Side-chain swaps in a minibinder against a bacterial lipocalin-domain protein

The target is a lipocalin/cytosolic fatty-acid binding domain-containing protein from the Bacteroidota/Chlorobiota group.

Target sequence: MLLLFITTNVNAQELQPVYSVNLNLYAGTWYEIASFPKRFQKNCEYTTANYTITSKGYMLVENRCTKNKKLFYIKGKAFSKKNSGNAKLKVQFLWPFRTKYWIIDLAQDYSYAVVSHPNKKSLWILSRTSTINEEVYQEILSQLKEKGFDINKLKKTKQI

Starting 80-residue minibinder: MSEEDKELQKNMSVEELKEFIKEPLGIEDEEDMPDLEGYNPKKIIKGFVKKGIFPSEKSAYKYLKKNFGVDISFEDEEEQ

Predicted starting complex, target first:
């Protein structure tokens, strides 16, 4: 039992977050490159997320998008789960409702990030720039497919 | 409780209320939902508007009608 858990990485269907995240480097603005479509987010364009470190033990969250040429803001808080290396967060837009936010891929230079819910039904590909190198994007998709995501559900987000 | 609140509660099941709350907030786990017994759907809508999740209460009611079939008679914008 223990040796099998230690020695096998057959957990392609068990989602694993990255080992650790420096939240000071993760903070700031992220452009949404692609995501799984959500009914509520229909017709969102130029979607961004901004995270701001606070001294109160959470990050401020501001998600923005443009719908029908109008800018919409949603503000919330992100809390890091203890002993998760800051890779497992919970986001709260309306108290007391929180949702899981797992950072499952992160560039070493923090140029892109991939975020999901552990049930694999939500997925966001984020970049520091409004576009992402196509070869990098395809590598991200390949790794997501190996992790058991249905990458055919991804929809590219309009950023230009 | 206003008549609008009673009408909305009549036309929306607890399961529909859960789905209405989960979709805009991105909640995927039933375990992440608090007990909604006694929750006022109108207060939830007002909270969503205050937080910018919906631009107005009217837009939230439109969303409910379109996606859940919830139709609240006081939302009618009658001609004449």
């Amino acid at each position: 039992m223990l040796l099998l858990f230690i020695t096998t990485n057959v957990n392609a269907q068990e989602l694993q977050p990255v080992y650790s995240v420096n939240l000071n480097l993760y903070a700031g603005t992220w452009y949404e490159i692609a995501s799984f479509p959500k009914r509520f987010q229909k017709n969102c364009e130029y979607t961004t997320a901004n995270y701001t470190i606070t001294s109160k033990g959470y990050m401020l969250v501001e998600n923005r998008c443009t719908k029908n040429k109008k800018l919409f803001y949603i503000k919330g808080k992100a809390f890091s789960k203890k002993n998760s290396g800051n890779a497992k967060l919970k986001v709260q837009f309306l108290w007391p409702f929180r949702t899981k936010y797992w950072i499952i891929d992160l560039a070493q230079d923090y140029s892109y990030a991939v975020v999901s819910h552990p049930n694999k039904k939500s997925l966001w590909i984020l970049s520091r720039t409004s576009t992402i190198n196509e070869e990098v994007y395809q590598e991200i998709l390949s790794q997501l497919k190996e992790k058991g995501f249905d990458i055919n559900k991804l929809k590219k987000t309009k950023q230009i | 409780m206003s008549e609008e609140d009673k009408e909305l509660q009549k036309n929306m099941s607890v399961e529909e209320l859960k789905e209405f709350i989960k979709e805009p907030l991105g909640i995927e786990d039933e375990e992440d939902m608090p007990d909604l017994e006694g929750y006022n759907p109108k207060k939830i809508i007002k909270g969503f508007v205050k937080k910018g999740i919906f631009p107005s209460e009217k837009s939230a009611y439109k969303y409910l009608k379109k996606n859940f079939g919830v139709d609240i008679s006081f939302e009618d914008e009658e001609e004449q």

All structures and effects on binding described here come from computational prediction and scoring of the interface, and none is measured.

Mutant 1 changes isoleucine 44 to tyrosine in the binder's third helix and is predicted to impair binding. Ile44 rests against target Phe97, as do several other nonpolar binder side chains. The mutant cannot be placed reliably on the target, so its contacts are unknown, but a larger ring may crowd this cluster. The starting design remains the running best.

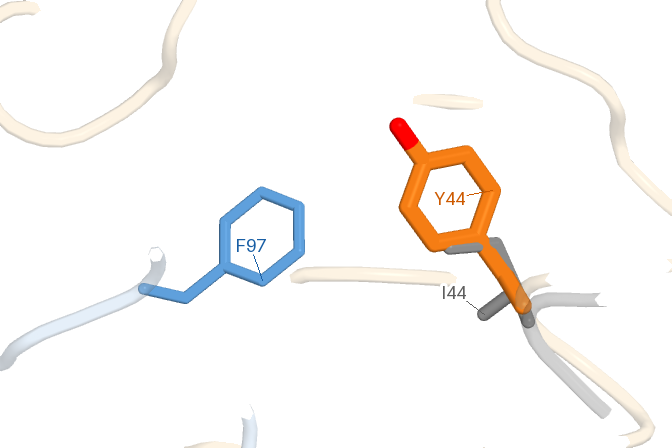
Binder isoleucine 44 to tyrosine beside target Phe97, with the old side chain in gray, the new one in orange and the target in blue. Only one of the repeated predictions is pictured each time, with dashes for its possible hydrogen bonds; some don't hold up in repeat predictions, and the text doesn't count them.

Mutant 2, isoleucine 21 to threonine in the second helix, is expected to reduce affinity greatly. Binder Ile21 also touches target Phe97, and with threonine no dependable complex emerges. A hydroxyl group is probably a poor fit among the hydrocarbon side chains around that ring. The swap is discarded.

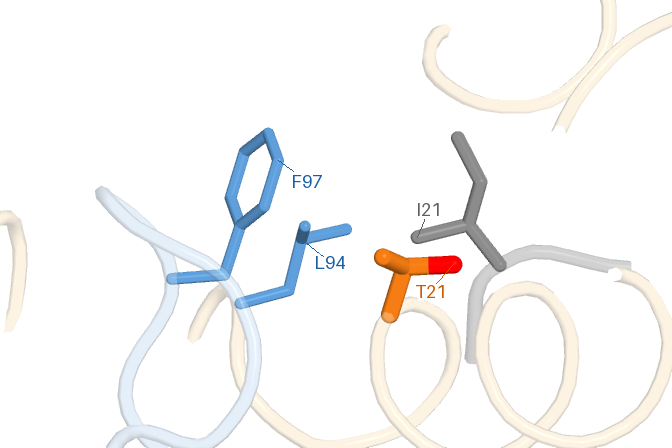
Binder isoleucine 21 to threonine, with target Leu94 and Phe97.

Mutant 3 combines glycine 26 to leucine with glutamate 28 to arginine, and predicted affinity decreases sharply. Both lie in the loop after the binder's second helix. The Gly26 backbone hydrogen-bonds to target Thr99, while Glu28 forms a salt bridge with target Lys38, lies against His117 and hydrogen-bonds to Ser122. The mutant's binding mode is uncertain. Charge reversal near Lys38, a stiffer loop or both could be responsible, and neither swap is kept.

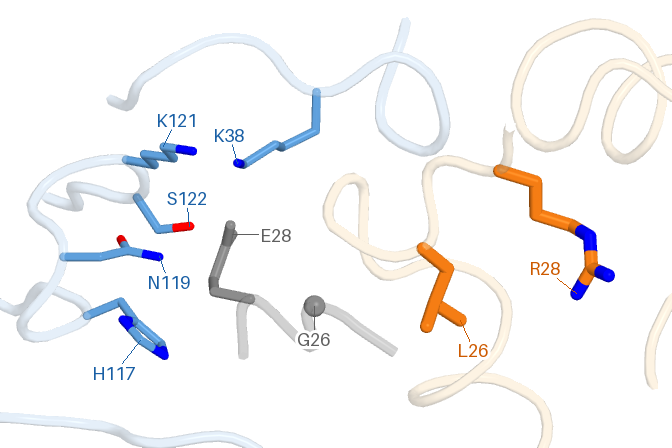
Binder glycine 26 to leucine and glutamate 28 to arginine, overlaid on the earlier pose, with target Lys38, His117, Asn119, Lys121 and Ser122.

Mutant 4 carries phenylalanine 54 to leucine, in the loop after the third helix, and tyrosine 63 to serine, in the fourth helix. It is inferior by the score and is set aside. Both original rings contact target Phe40. The new contacts cannot be assigned, although the smaller side chains plausibly leave Phe40 less well covered.

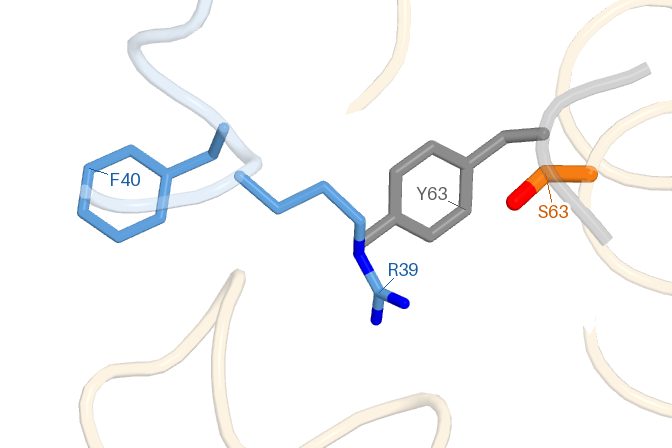
Binder tyrosine 63 to serine, with target Arg39 and Phe40.

Mutant 5 changes only glutamate 28 to lysine and is predicted to impair binding severely. No trustworthy arrangement is found, but lysine cannot replace this loop residue's salt bridge to target Lys38 and would likely be repelled. A positive charge here could therefore suffice to explain mutant 3, whatever its leucine contributes. Binder Glu28 stays.

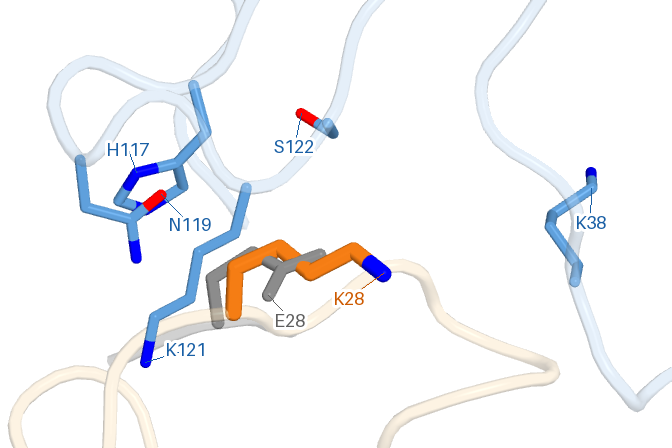
Binder glutamate 28 to lysine, with target Lys38, His117, Asn119, Lys121 and Ser122.

In mutant 6, tyrosine 39 to glutamate and isoleucine 53 to leucine together are expected to reduce affinity markedly. These binder loop residues serve different patches: Tyr39 meets target Phe97, and Ile53 meets target Phe40 and Ile74. The mutant has no well-defined position on the target. Exchanging a ring for a charge near Phe97 is the more drastic chemical change, but the altered branching at position 53 may also matter. Both swaps are dropped.

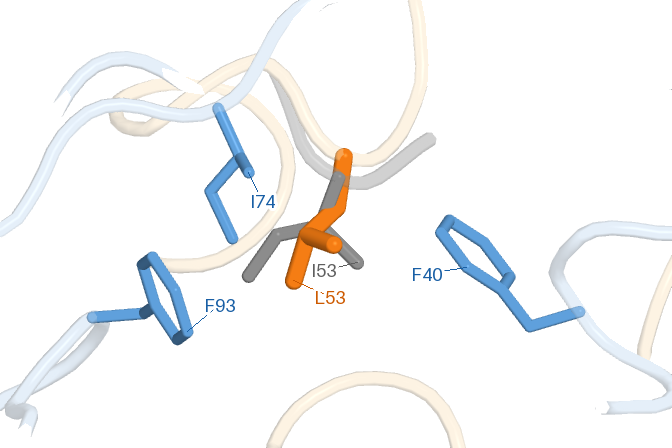
Binder isoleucine 53 to leucine, with target Phe40, Ile74 and Phe93.

Mutant 7 pairs glutamate 23 to glutamine, in the second helix, with tyrosine 63 to tryptophan, and predicted affinity decreases. In the running best, Glu23 forms a salt bridge with target Arg39 and Tyr63 leans on the adjacent Phe40. Glutamine gives up the charge and tryptophan needs more room, but the modelled complex is too uncertain to show which matters. The starting design is retained.

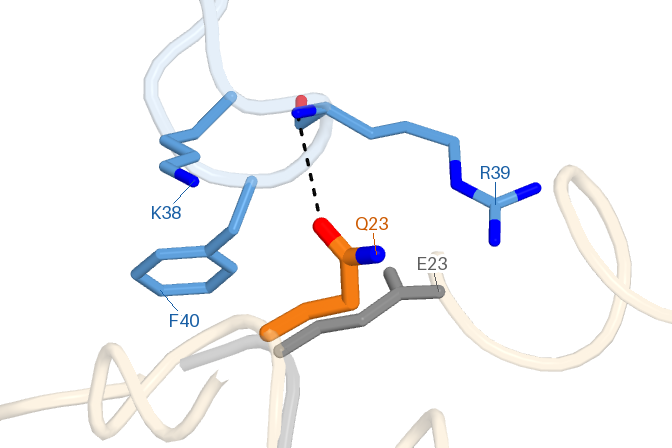
Binder glutamate 23 to glutamine, with target Lys38, Arg39 and Phe40.

Mutant 8 makes two loop swaps, aspartate 32 to glutamate and proline 55 to leucine, and is predicted to improve binding. Binder Asp32 only grazes target Arg98, Lys100 and His117. Glu32 lies against target Thr99 and His117 and hydrogen-bonds to both, as well as to the Lys100 backbone. Its extra methylene apparently brings the same acidic group within reach of these partners. Binder Leu55 contacts target Phe72 just as proline does, and binder Glu28 gains a backbone hydrogen bond to target Asn119. The contacts point toward position 32, although the swaps are not tested separately. Both enter the running best.

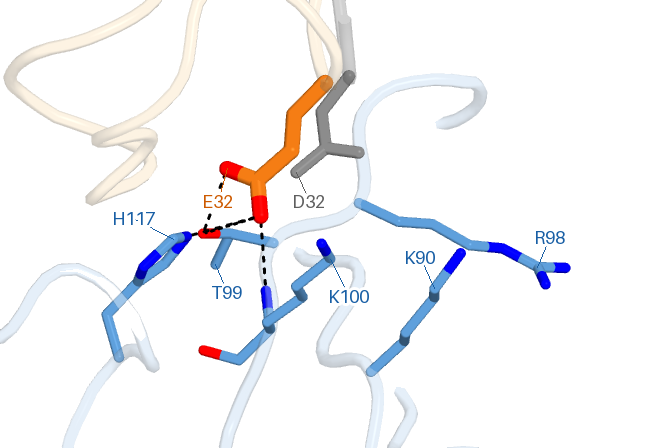
Binder aspartate 32 to glutamate, with target Lys90, Arg98, Thr99, Lys100 and His117.

Mutant 9, with leucine 25 to methionine in the second helix and leucine 36 to arginine in the following loop, is far inferior by the score. Binder Leu25 touches target Leu94 and Phe97, and binder Leu36 also borders Phe97. No credible docking results. A charge in this nonpolar cluster is a likely cause, though the more flexible methionine cannot be excluded. Both leucines are kept.

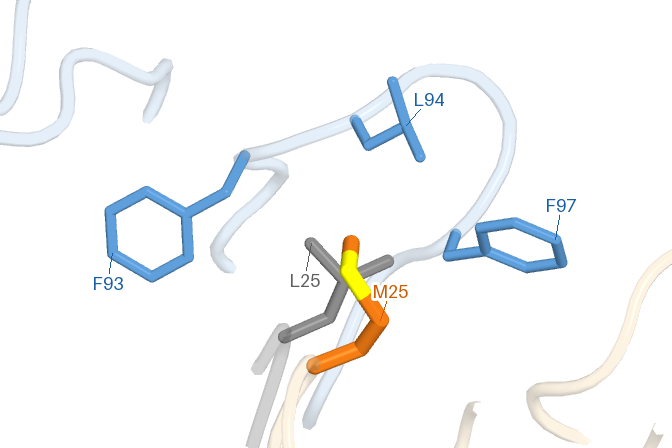
Binder leucine 25 to methionine, with target Phe93, Leu94 and Phe97.

With isoleucine 44 to phenylalanine, in mutant 10, predicted affinity decreases steeply. The helical isoleucine contacts target Phe97, whereas phenylalanine, like tyrosine earlier, leaves the complex unresolved. Since phenylalanine has no hydroxyl, the shared problem seems to be the bulk or shape of the ring. The running best is unchanged.

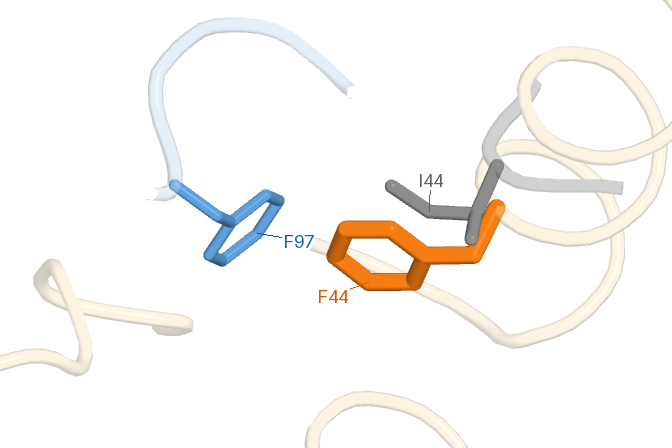
Binder isoleucine 44 to phenylalanine, with target Phe97.

Mutant 11 changes glutamate 23 to arginine and leucine 36 to valine, and is expected to reduce affinity substantially. The first swap replaces the salt-bridge partner of target Arg39 with a like charge, and the second shortens a side chain that reaches target Phe97. Either could account for the lack of a reliable complex, and neither is carried forward.

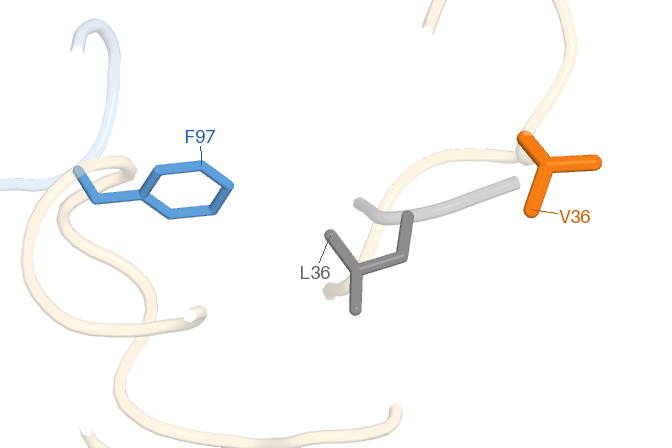
Binder leucine 36 to valine, overlaid on the earlier pose, with target Phe97.

Mutant 12 combines the loop swaps tyrosine 39 to phenylalanine and glycine 52 to aspartate, and is predicted to impair binding strongly. Binder Tyr39 sits against target Phe97, while binder Gly52 only brushes target Tyr73 and Ile74. The new contacts are undetermined. Phenylalanine preserves the ring, so one inference is that the turn after the third helix needs glycine, but the missing hydroxyl could also count. The pair is rejected.

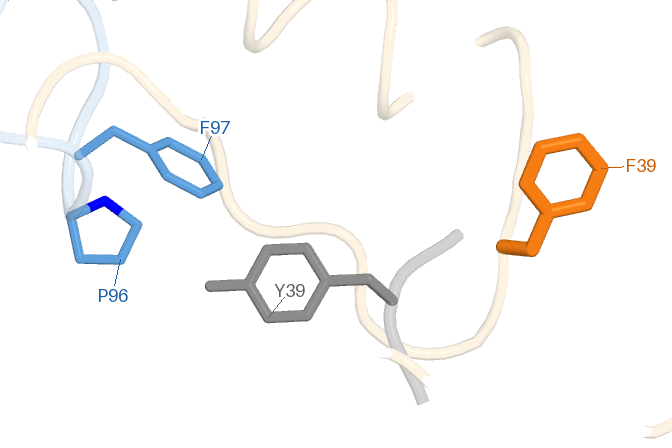
Binder tyrosine 39 to phenylalanine, overlaid on the earlier pose, with target Pro96 and Phe97.

Mutant 13, glycine 26 to threonine alone, is much inferior to the running best by the score. Binder Gly26 bonds to target Thr99 through its backbone, and the mutant finds no convincing placement. Glycine can adopt backbone angles that are unfavorable for threonine or for the leucine of mutant 3, and the loop may need these as it leaves the helix. Glycine is retained.

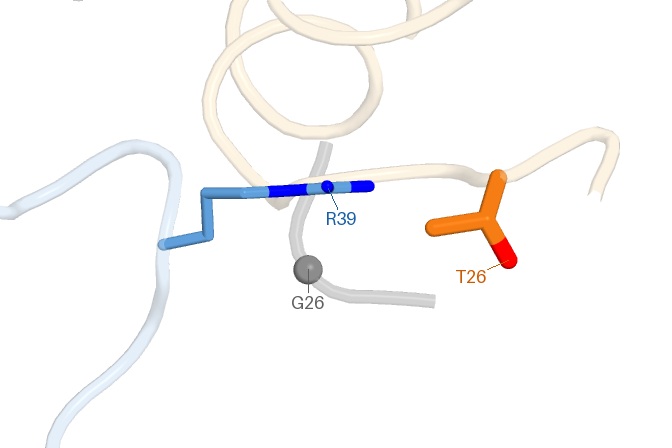
Binder glycine 26 to threonine, overlaid on the earlier pose, with target Arg39.

Mutant 14 changes asparagine 11 to lysine and is expected to enhance affinity greatly. Neither residue at this binder loop position makes lasting contact with the target. Elsewhere, binder Gly26 loses its backbone hydrogen bond to target Thr99, and binder Glu28 loses both its packing against target His117 and its backbone bond to Asn119. The contacts do not explain the gain. Lys11 joins Glu32 and Leu55 in the running best.

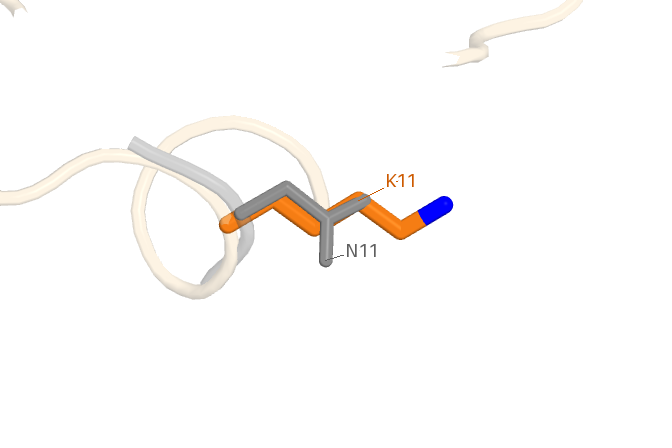
Binder asparagine 11 to lysine, with no target residue near enough to be drawn.

Mutant 15 changes glutamate 32 to aspartate and leucine 55 to proline, and predicted affinity decreases by a wide margin. Binder Asp32 still hydrogen-bonds to target His117 and now forms a salt bridge with Lys100, but it gives up Thr99, the packing against His117 and the bond to the Lys100 backbone. Leu55 reaches target Lys70 and Phe72 in the running best, whereas Pro55 touches only Phe72. A backbone hydrogen bond between binder Lys51 and target Lys75 also disappears, and contacts recovered by binder Gly26 and Glu28 evidently do not compensate. This reversal of mutant 8 supports the longer side chains as a pair, and both stay.

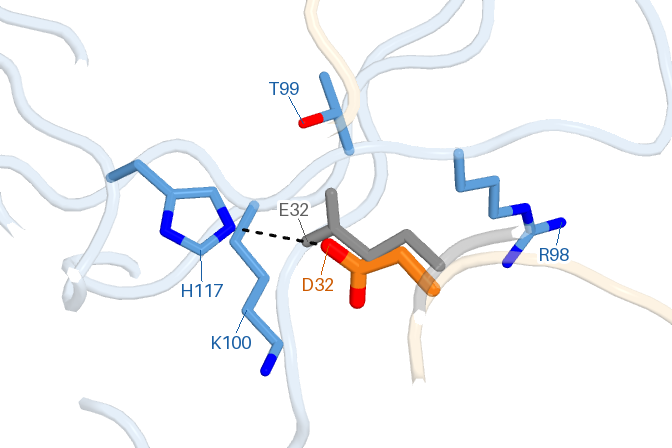
Binder glutamate 32 to aspartate, with target Arg98, Thr99, Lys100 and His117.

Mutant 16 carries isoleucine 21 to valine and, in the third helix, lysine 51 to glutamine, and is predicted to improve binding. Binder Val21 maintains the contact with target Phe97. Valine is close to threonine in size, which suggests that polarity is the difficulty in mutant 2. Binder Gln51 keeps the backbone pairing with target Lys75 and adds hydrogen bonds to the backbones of Lys75 and Phe93, a role that suits an amide able both to donate and to accept. Binder Ile27 now touches target Thr99, and binder Glu28 regains its backbone bond to target Asn119. Meanwhile, binder Leu25 leaves target Leu94, and binder Glu32 loses its hydrogen bond to target Thr99. Neither swap can be credited alone, and both are kept.

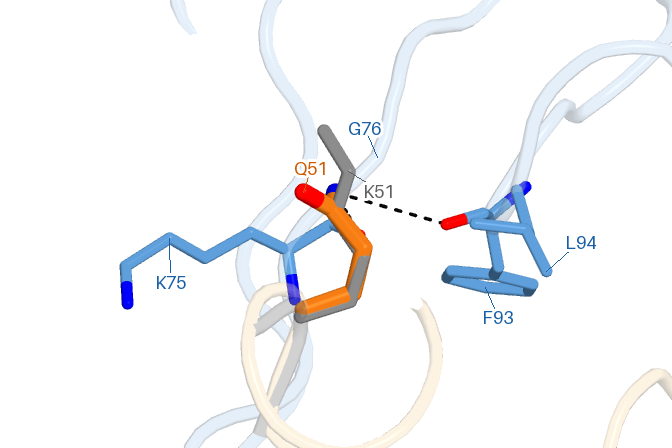
Binder lysine 51 to glutamine, with target Lys75, Gly76, Phe93 and Leu94.

Mutant 16 is the best design overall, differing from the start by Lys11, Val21, Glu32, Gln51 and Leu55. It is far superior to the starting design by the score, and its interface is predicted with confidence.

Final sequence: MSEEDKELQKKMSVEELKEFVKEPLGIEDEEEMPDLEGYNPKKIIKGFVKQGIFLSEKSAYKYLKKNFGVDISFEDEEEQ

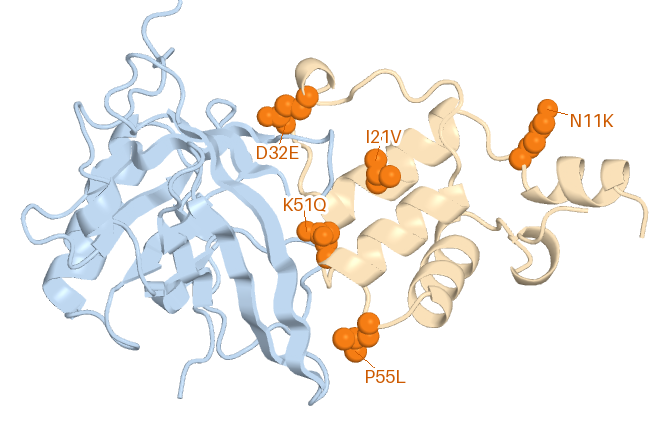
The whole final complex, with the target in pale blue, the binder in pale orange and the side chains that differ from the start as orange spheres.

The predictions favor a binder that covers target Phe97 and Phe40 with nonpolar side chains. Binder Val21, Leu25, Ile27, Met33, Pro34 and Leu36 surround Phe97, with Tyr39 on the neighboring target Pro96. Binder Pro24, Ile53, Phe54 and Tyr63 gather at Phe40. Binder Phe48 extends the packing to target Leu94, and binder Leu55 to target Lys70 and Phe72.

Around these patches, they favor acidic residues at binder positions 23 and 28, opposite target Arg39 and Lys38. They also favor a glutamate at position 32 that reaches target Thr99 and His117, and a glutamine at 51 that bonds to the target backbone, although each is tested only alongside another swap. Lysine at position 11 is strongly favored without any evident contact.

Single swaps argue against an aromatic ring at binder position 44, polar threonine at 21, threonine in place of glycine at 26 and a positive charge at 28. With less certainty, paired swaps argue against charges at positions 36, 39 and 52, loss of the acid at 23, and replacement of the aromatic residues at 54 and 63.